# Tuning a nanobody against an anti-sigma factor antagonist

The target is an anti-sigma factor antagonist from Rhodospirillales: MDFKTTNTGDATEVGMTGRLEFTDHDRLRDIVELLETPGMRRFIIEMSGLEFIDSAGLGMLLILQEEAETRNIKMIVRCPPGDVRRSIDLARLGEILTLEA

The starting binder is a 126-residue nanobody: EVQLVESGGGLVQAGDSLRLSCTASGRTGPALIGAWFRQAPGKEREFVSVIDLIIGGTDYADSVRGRFSISADSAKNTVYLQMNSLKPEDTAVYYCAVEKLVFDRGSRDLYIEYHWGQGTQVTVSS

This is the structural model for those sequences.
């Protein structure tokens, strides 16, 4: 998994590409460090470029959600229809995450 | 620290049912996999059943397929094994295992922890 960061005002957007699996744990560390940015109020995970996610990857989204909540940052997950969105729906993560198309 | 507590074992007759429970203490990181293994006297530990705790997929050893059912209740941090139509060959110590995703905020490391229960005895008499 690779990612690109875009900062706009009080929001940070992380655009993900490739595959999100347990082997991406170092990339997760880098993404969590972004939550230390002063003044951030919104954290957007853009998943339109992601081709694959497994159960460990879904668990990583849950970790990001908890880390954002601890810092009073609103996390938003943008995920269009497709295989990745289907996996999120099977895990019923819309009950925990804020999902947008 | 995560601890797994198994319960529900006992002595039953062939054809009876038992339900095993495995409860994780603590509210740390997502659990990814729940599984049951068993070990009969003089034999190696063998796989019984597995559940993907995120997506919900299940699988079973051929020897128990159709008789055993694995499930989970995430609100209670509990994995279950429903054992129906028990046979003397099912006699074993049953072990719960959980694969858990752990994020250490201090080191910012992400790793997988593997936890095992202490085991619960199931004895099926003819």
């Amino acid at each position: 998994m690779d990612f690109k960061t875009t900062n706009t005002g009080d929001a940070t957007e992380v655009g993900m590409t490739g595959r999100l699996e347990f082997t991406d744990h170092d990339r997760l560390r880098d993404i969590v460090e972004l939550l230390e940015t002063p003044g951030m109020r919104r954290f957007i995970i853009e998943m339109s470029g992601l081709e694959f996610i497994d159960s460990a990857g879904l668990g990583m989204l849950l970790i990001l959600q908890e880390e954002a909540e601890t810092r009073n940052i609103k996390m938003i997950v943008r995920c269009p229809p497709g295989d990745v969105r289907r996996s999120i729906d099977l895990a019923r993560l819309g009950e925990i995450l804020t999902l947008e198309a | 620290e995560v601890q797994l507590v198994e319960s529900g074992g006992g002595l039953v007759q062939a054809g009876d049912s038992l339900r095993l429970s495995c409860t994780a203490s603590g509210r740390t990181g997502p659990a990814l996999i729940g599984a049951w293994f068993r070990q009969a006297p003089g034999k190696e530990r063998e796989f019984v059943s597995v559940i993907d705790l995120i997506i919900g997929g299940t699988d079973y050893a051929d020897s128990v397929r159709g008789r055993f059912s694995i499930s989970a209740d995430s609100a209670k941090n509990t994995v279950y094994l429903q054992m129906n139509s028990l046979k003397p060959e099912d006699t074993a110590v049953y072990y719960c295992a959980v694969e858990k995703l752990v994020f250490d905020r201090g080191s910012r490391d992400l790793y997988i922890e593997y936890h095992w229960g202490q085991g619960t005895q199931v004895t099926v008499s003819s």

The site is mostly helical. The target presents a nonpolar patch around Phe22, Leu58, Met60 and Ile63, along with charged residues including Arg29, Glu33, Glu66 and Glu67. All three of the nanobody's binding loops, CDR1, CDR2 and CDR3, reach it. Numbering runs sequentially along each chain, without an antibody scheme.

Every structure and effect here comes from a model's prediction and rating of the interface, not from measurement. Each mutant is built on and compared with the working design, the best so far. Mutated positions always belong to the binder.

## Contacts across the three loops

What happens when P30I and L32K change CDR1 together? Pro30 rests on the target's Gly59, Leu62 and Ile63, and Leu32 on its Ala56.

Result: Predicted affinity decreases. Ile30 loses the target's Gly59, Lys32 adds its Ser55, and the binder's Leu101 slips off Met60 and Ile63. A charge beside nonpolar surface may be costly, but neither mutation is tested alone.

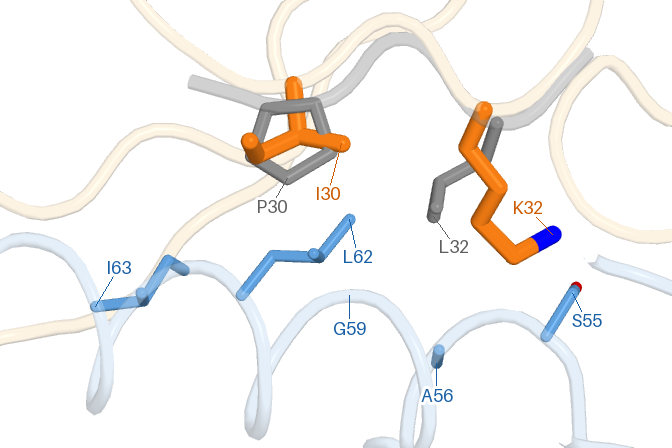
P30I and L32K near target Ser55, Ala56, Gly59, Leu62 and Ile63, with old side chains gray, new ones orange and target residues blue. In every panel, a dashed line is a polar contact in that particular model; only those that persist from model to model count as bonds in the text.

Does Y111F matter in CDR3? Tyr111 only grazes the target's Phe22.

Result: Predicted affinity is essentially unchanged, and the mutation is not kept. Phe111 is just as peripheral, so the hydroxyl probably contributes little.

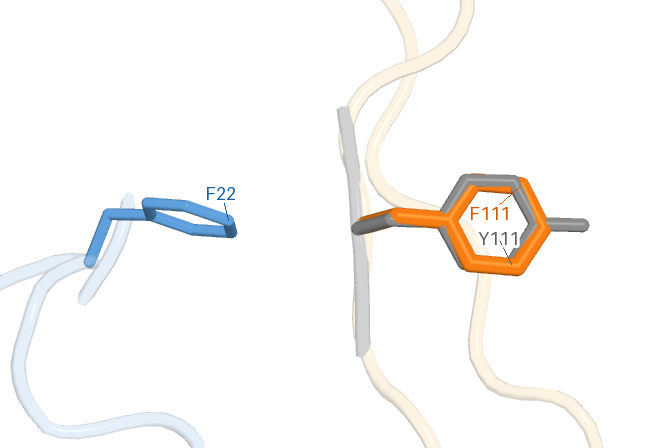
Y111F beside target Phe22.

What does D52S do in CDR2? Asp52 hydrogen-bonds to the target's Ser55.

Result: The mutant is predicted to bind far worse, and the model cannot place it reliably. Serine can also hydrogen-bond, but may lack the reach or charge needed here.

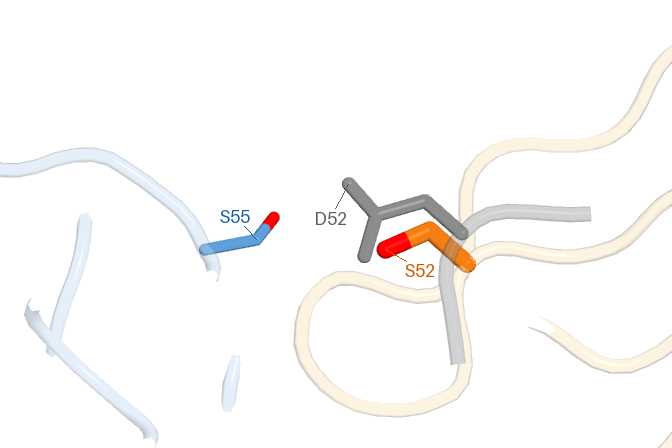
D52S beside target Ser55.

How do L32M and L101D fare together? Leu32 touches the target's Ala56, while Leu101 in CDR3 lies against its Phe22, Gly59, Met60 and Ile63.

Result: The pair is predicted to weaken binding greatly, leaving no trustworthy pose. Burying a carboxylate in that nonpolar patch is the likely problem, though Met32 may contribute.

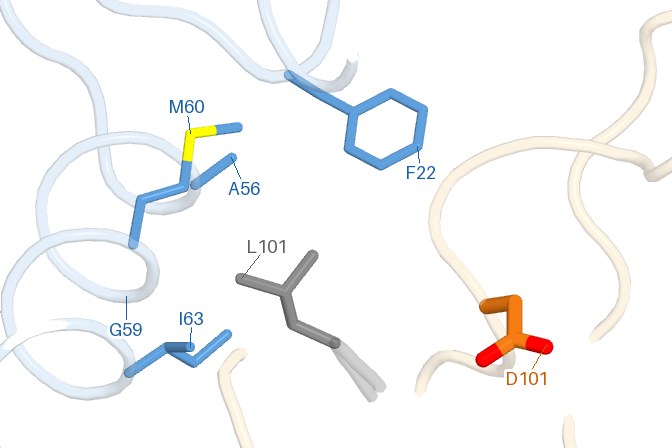
L101D overlaid on the working design, near target Phe22, Ala56, Gly59, Met60 and Ile63.

## CDR3 position 103 and its surroundings

What about I54V with F103M? Ile54 in CDR2 contacts the target's Ser55 and Leu58, and Phe103 covers its Val32, Ile63 and Glu67.

Result: This mutant is far inferior by the score, and its placement is uncertain. Shortening one side chain and replacing a rigid ring with a flexible chain could each loosen the packing.

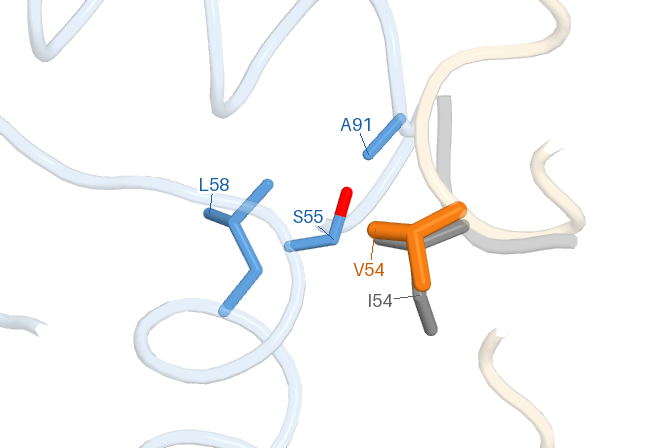
I54V near target Ser55, Leu58 and Ala91.

What if F103K comes alone? It puts a positive charge where the ring meets the target's Val32, Ile63 and Glu67.

Result: Predicted affinity decreases sharply, with no dependable pose. Any attraction to Glu67 apparently fails to make up for the ring's nonpolar surface.

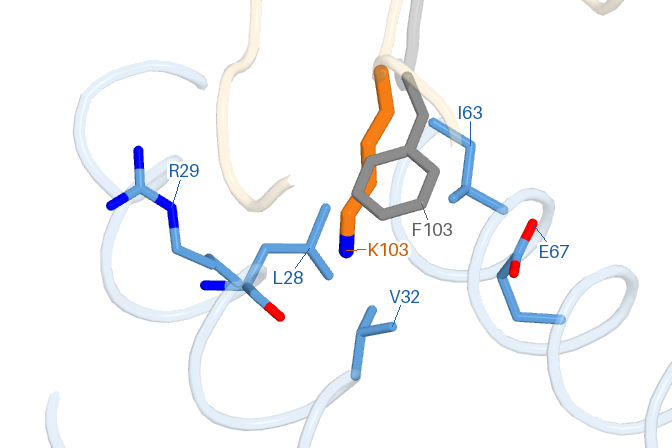
F103K overlaid on the working design, near target Leu28, Arg29, Val32, Ile63 and Glu67.

How do L32V and F103L, both still nonpolar, compare? They replace the leucine on the target's Ala56 and the ring on its Val32, Ile63 and Glu67.

Result: The mutant is expected to be a weaker binder. Leu103 keeps all three partners, while Val32 of the binder leaves Ala56 and merely brushes Ser55. Either smaller side chain may fill its space less well.

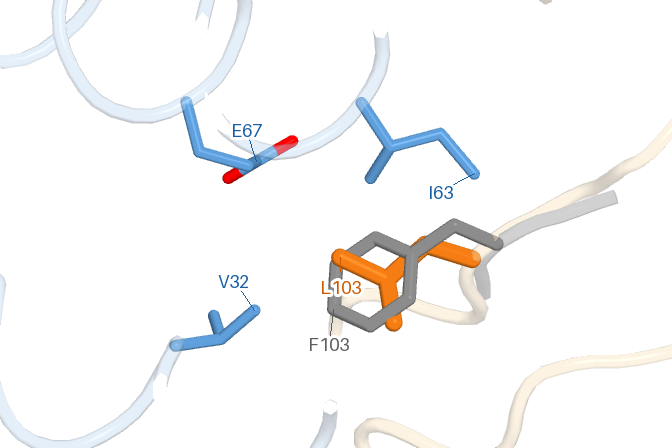
F103L near target Val32, Ile63 and Glu67.

What follows from F103I with R105N? Beside the same ring, Arg105 forms salt bridges with the target's Glu66 and Glu67.

Result: The combination is predicted to bind worse. Ile103 loses Glu67, Asn105 finds no lasting partner, and the binder's Arg108 lets go of Glu33. Lost charge pairing plausibly adds to the cost of losing the ring.

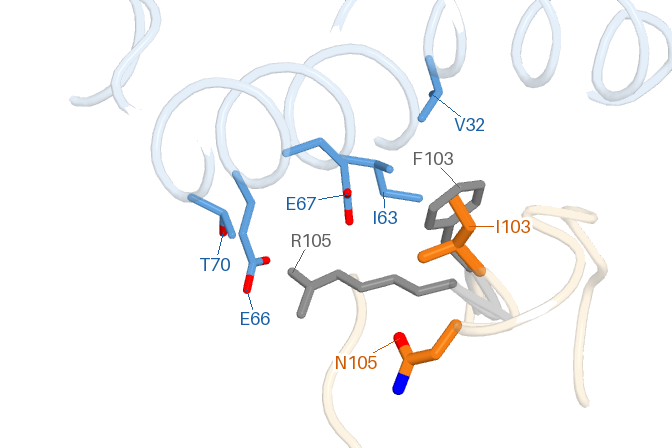
F103I and R105N near target Val32, Ile63, Glu66, Glu67 and Thr70.

What if F103R and R108N relocate an arginine? Phe103 sits on the target's Val32, Ile63 and Glu67, while Arg108 contacts its Arg29 and pairs with Glu33 and Glu36.

Result: The exchange is predicted to weaken binding. Arg103 pairs with Glu67 but leaves Val32 and Ile63, and the binder's Arg105 loses both salt bridges. Asn108 still touches Arg29 and hydrogen-bonds to Glu36. The new arginine may simply displace its neighbor while giving up nonpolar contact.

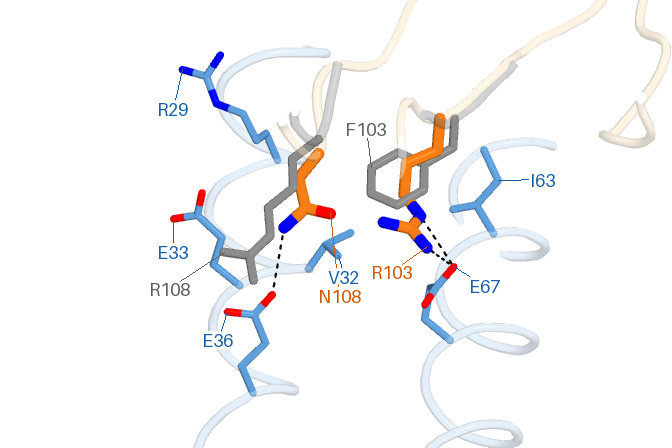
F103R and R108N near target Arg29, Val32, Glu33, Glu36, Ile63 and Glu67.

How do K100R and F103Y perform? Lys100 has no consistent target contact, and Phe103 meets the target's Val32, Ile63 and Glu67.

Result: The mutant is superior by the score and becomes the working design. Tyr103 keeps those partners, and Arg100 still makes no lasting contact. A ring with a polar tip may suit this partly charged surface, but the contacts neither explain the gain nor assign it to one mutation.

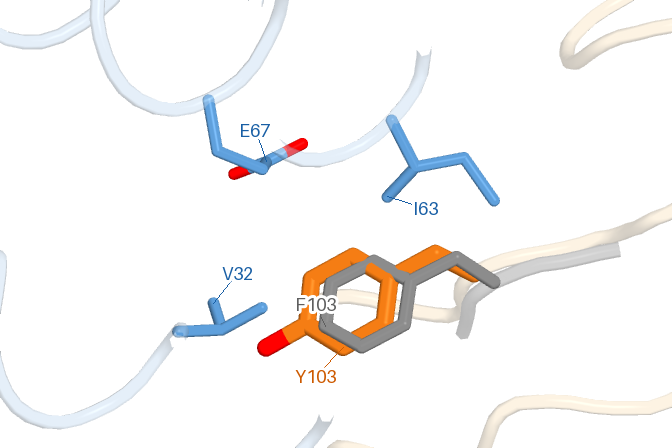
F103Y near target Val32, Ile63 and Glu67.

## The target's Phe22 and Leu58 surfaces

What does I112Y do in CDR3? Ile112 touches only the target's Phe22.

Result: Predicted affinity increases, and Tyr112 is carried forward. It lies against the target's Phe22, His25 and Ala56 and hydrogen-bonds to the Phe22 backbone. That broader fit seems to outweigh a few contacts lost by other CDR3 residues.

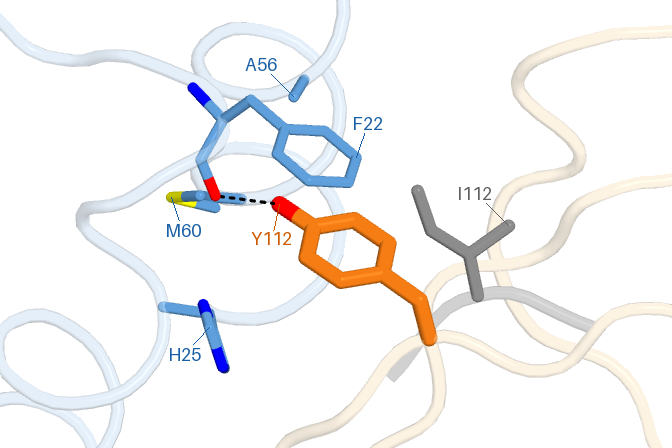
I112Y near target Phe22, His25, Ala56 and Met60.

What about P30V with I55L? Pro30 rests on the target's Gly59, Leu62 and Ile63, and Ile55 in CDR2 on its Leu58 and Leu90.

Result: The mutant is expected to be a stronger binder, so both mutations join the working design. Val30 keeps Leu62 and Ile63, while Leu55 adds the target's Ser55 and Ala91. Leucine's different branching may fit better, though its effect cannot be separated from that of Val30.

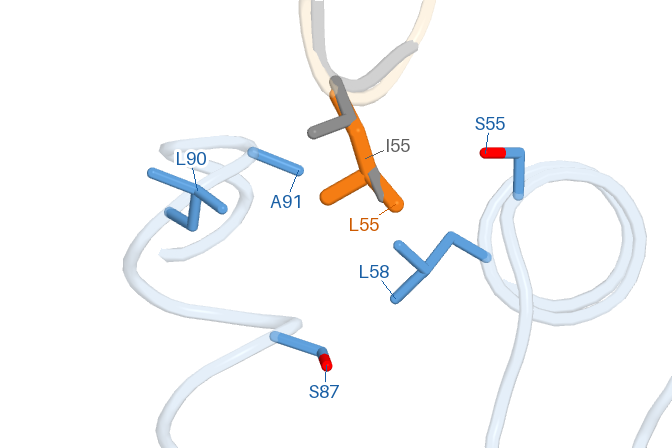
I55L near target Ser55, Leu58, Ser87, Leu90 and Ala91.

How does a ring fare next door, with I54F? Ile54 contacts the target's Ser55 and Leu58.

Result: It is predicted to bind worse. Phe54 keeps both partners and adds the target's Gly59, Leu62, Ala91 and Leu93, so the contacts do not explain the decline. Touching more surface need not mean fitting it better.

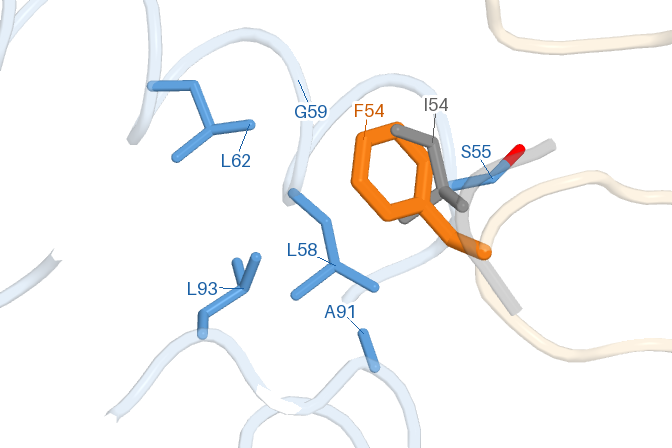
I54F near target Ser55, Leu58, Gly59, Leu62, Ala91 and Leu93.

And I54Y, which puts a hydroxyl-bearing ring in place of that isoleucine on the target's Ser55 and Leu58?

Result: This too is inferior by the score. Tyr54 reaches the target's Leu62, Ala91 and Leu93 but loses Leu58. Together, the two mutants suggest that a ring is too bulky here.

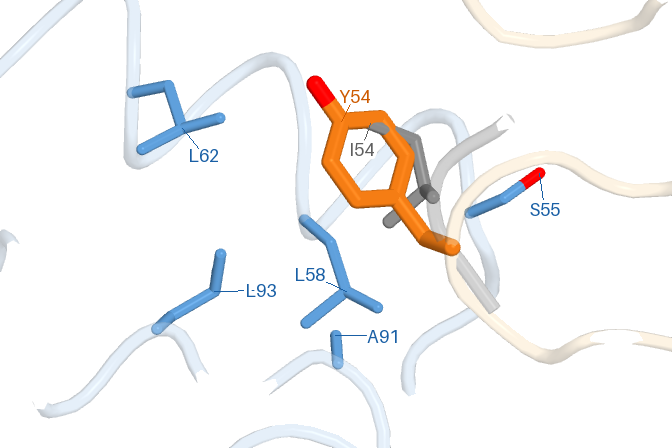
I54Y near target Ser55, Leu58, Leu62, Ala91 and Leu93.

## Around the target's Ile63 and His25

What does V30S do? Val30 lies against the target's Leu62 and Ile63.

Result: The mutation is predicted to weaken binding. Ser30 hydrogen-bonds to the target's Gly59 backbone but leaves both nonpolar partners, apparently a poor trade.

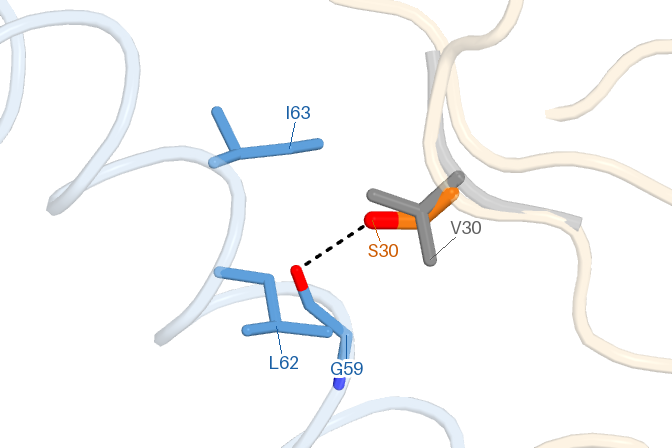
V30S near target Gly59, Leu62 and Ile63.

How does L110F change CDR3? Leu110 now nestles among the target's His25, Leu28, Arg29 and Ile63.

Result: Predicted affinity decreases. Phe110 gains the target's Val32 and Met60 and loses Arg29. The binder's Tyr112 loses its hydrogen bond and its His25 contact, and Arg105 parts from Glu66, suggesting that the ring pushes the loop out of position.

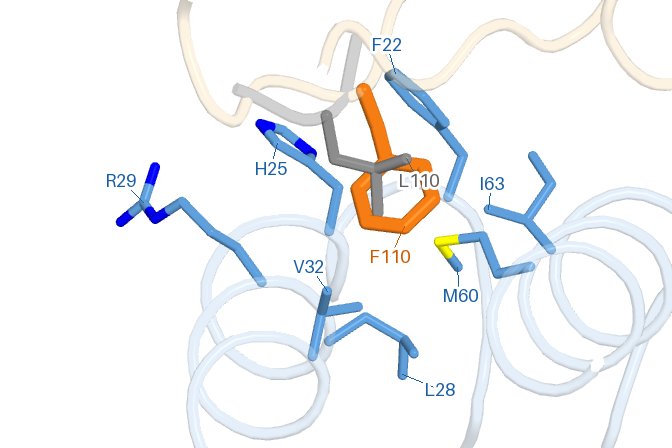
L110F near target Phe22, His25, Leu28, Arg29, Val32, Met60 and Ile63.

What happens with G29Y and D52I? Gly29 in CDR1 skims the target's Ile63, and Asp52 hydrogen-bonds to its Ser55.

Result: The mutant is expected to be a much weaker binder, with no reliable pose. Isoleucine cannot supply that hydrogen bond, which fits the D52S outcome, but replacing a flexible glycine could also disturb CDR1.

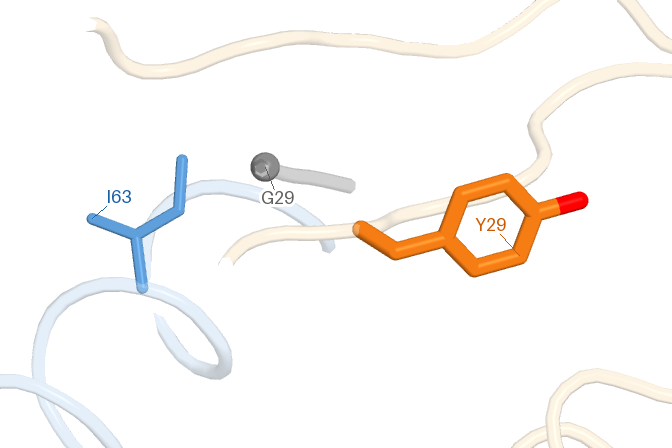
G29Y beside target Ile63.

What does a smaller polar residue do in Y112N? Tyr112 hydrogen-bonds to the target's Phe22 backbone and contacts Phe22, His25 and Ala56.

Result: The mutant is predicted to bind worse. Asn112 makes only a hydrogen bond to the target's His25, which seems insufficient to replace the ring's packing and backbone bond.

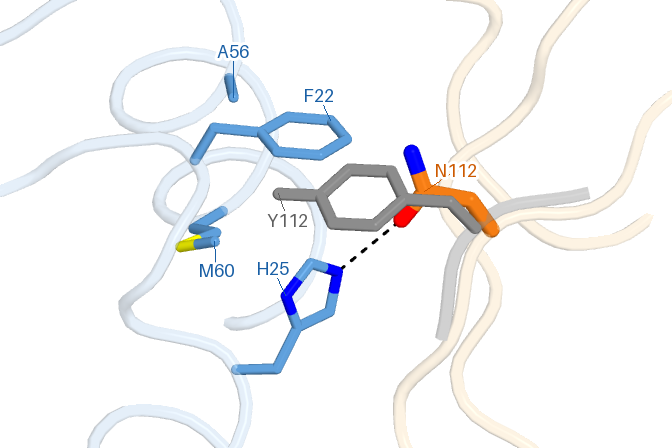
Y112N near target Phe22, His25, Ala56 and Met60.

How do V30G and Y103F fare? Val30 contacts the target's Leu62 and Ile63, and Tyr103 now sits on its Val32 and Glu67.

Result: The pair is inferior by the score. Gly30 has no stable contact, while Phe103 keeps both partners and adds Ile63. Lost packing at position 30 would agree with V30S, though the missing hydroxyl may matter too.

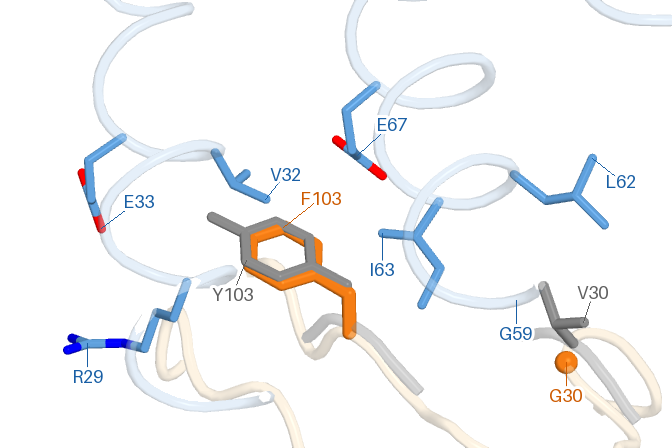
V30G and Y103F near target Arg29, Val32, Glu33, Gly59, Leu62, Ile63 and Glu67.

## What the target wants

The best design carries P30V, I55L, K100R, F103Y and I112Y. It has a confidently modelled interface and is predicted to bind far better than the starting nanobody.

Its sequence is: EVQLVESGGGLVQAGDSLRLSCTASGRTGVALIGAWFRQAPGKEREFVSVIDLILGGTDYADSVRGRFSISADSAKNTVYLQMNSLKPEDTAVYYCAVERLVYDRGSRDLYYEYHWGQGTQVTVSS

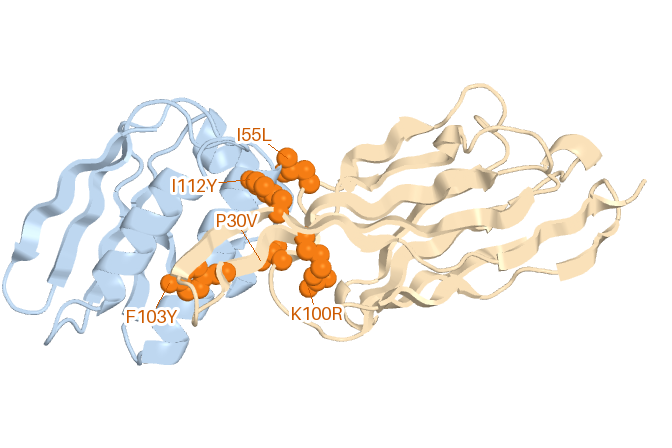
The final complex, with the target pale blue, the binder pale orange and side chains that differ from the start as orange spheres.

The predictions favor moderately sized nonpolar side chains on the target's nonpolar patch: binder Val30 on Leu62 and Ile63, Leu32 on Ala56, Ile54 and Leu55 around Leu58, Leu101 on Met60 and Ile63, and Leu110 by His25 and Leu28.

They favor aromatic rings at two binder positions. Tyr112 combines packing with a hydrogen bond to the target's Phe22 backbone, and Tyr103 spans its Val32 and Glu67, although tyrosine's advantage over phenylalanine is never isolated.

Among polar contacts, they favor keeping binder Asp52 on the target's Ser55. The best design also pairs Arg105 with the target's Glu66 and Glu67, Arg108 with Glu33, and Asp109 with Arg29; the arginines are changed only in double mutants, and Asp109 is untested.

The predictions argue against rings at binder positions 54 and 110, small polar residues at 30 and 112, and replacing Asp52 or the ring at 103. Charges at 32 and 101 also look unfavorable, on evidence from double mutants only. Extra contacts alone are an unreliable guide to predicted affinity.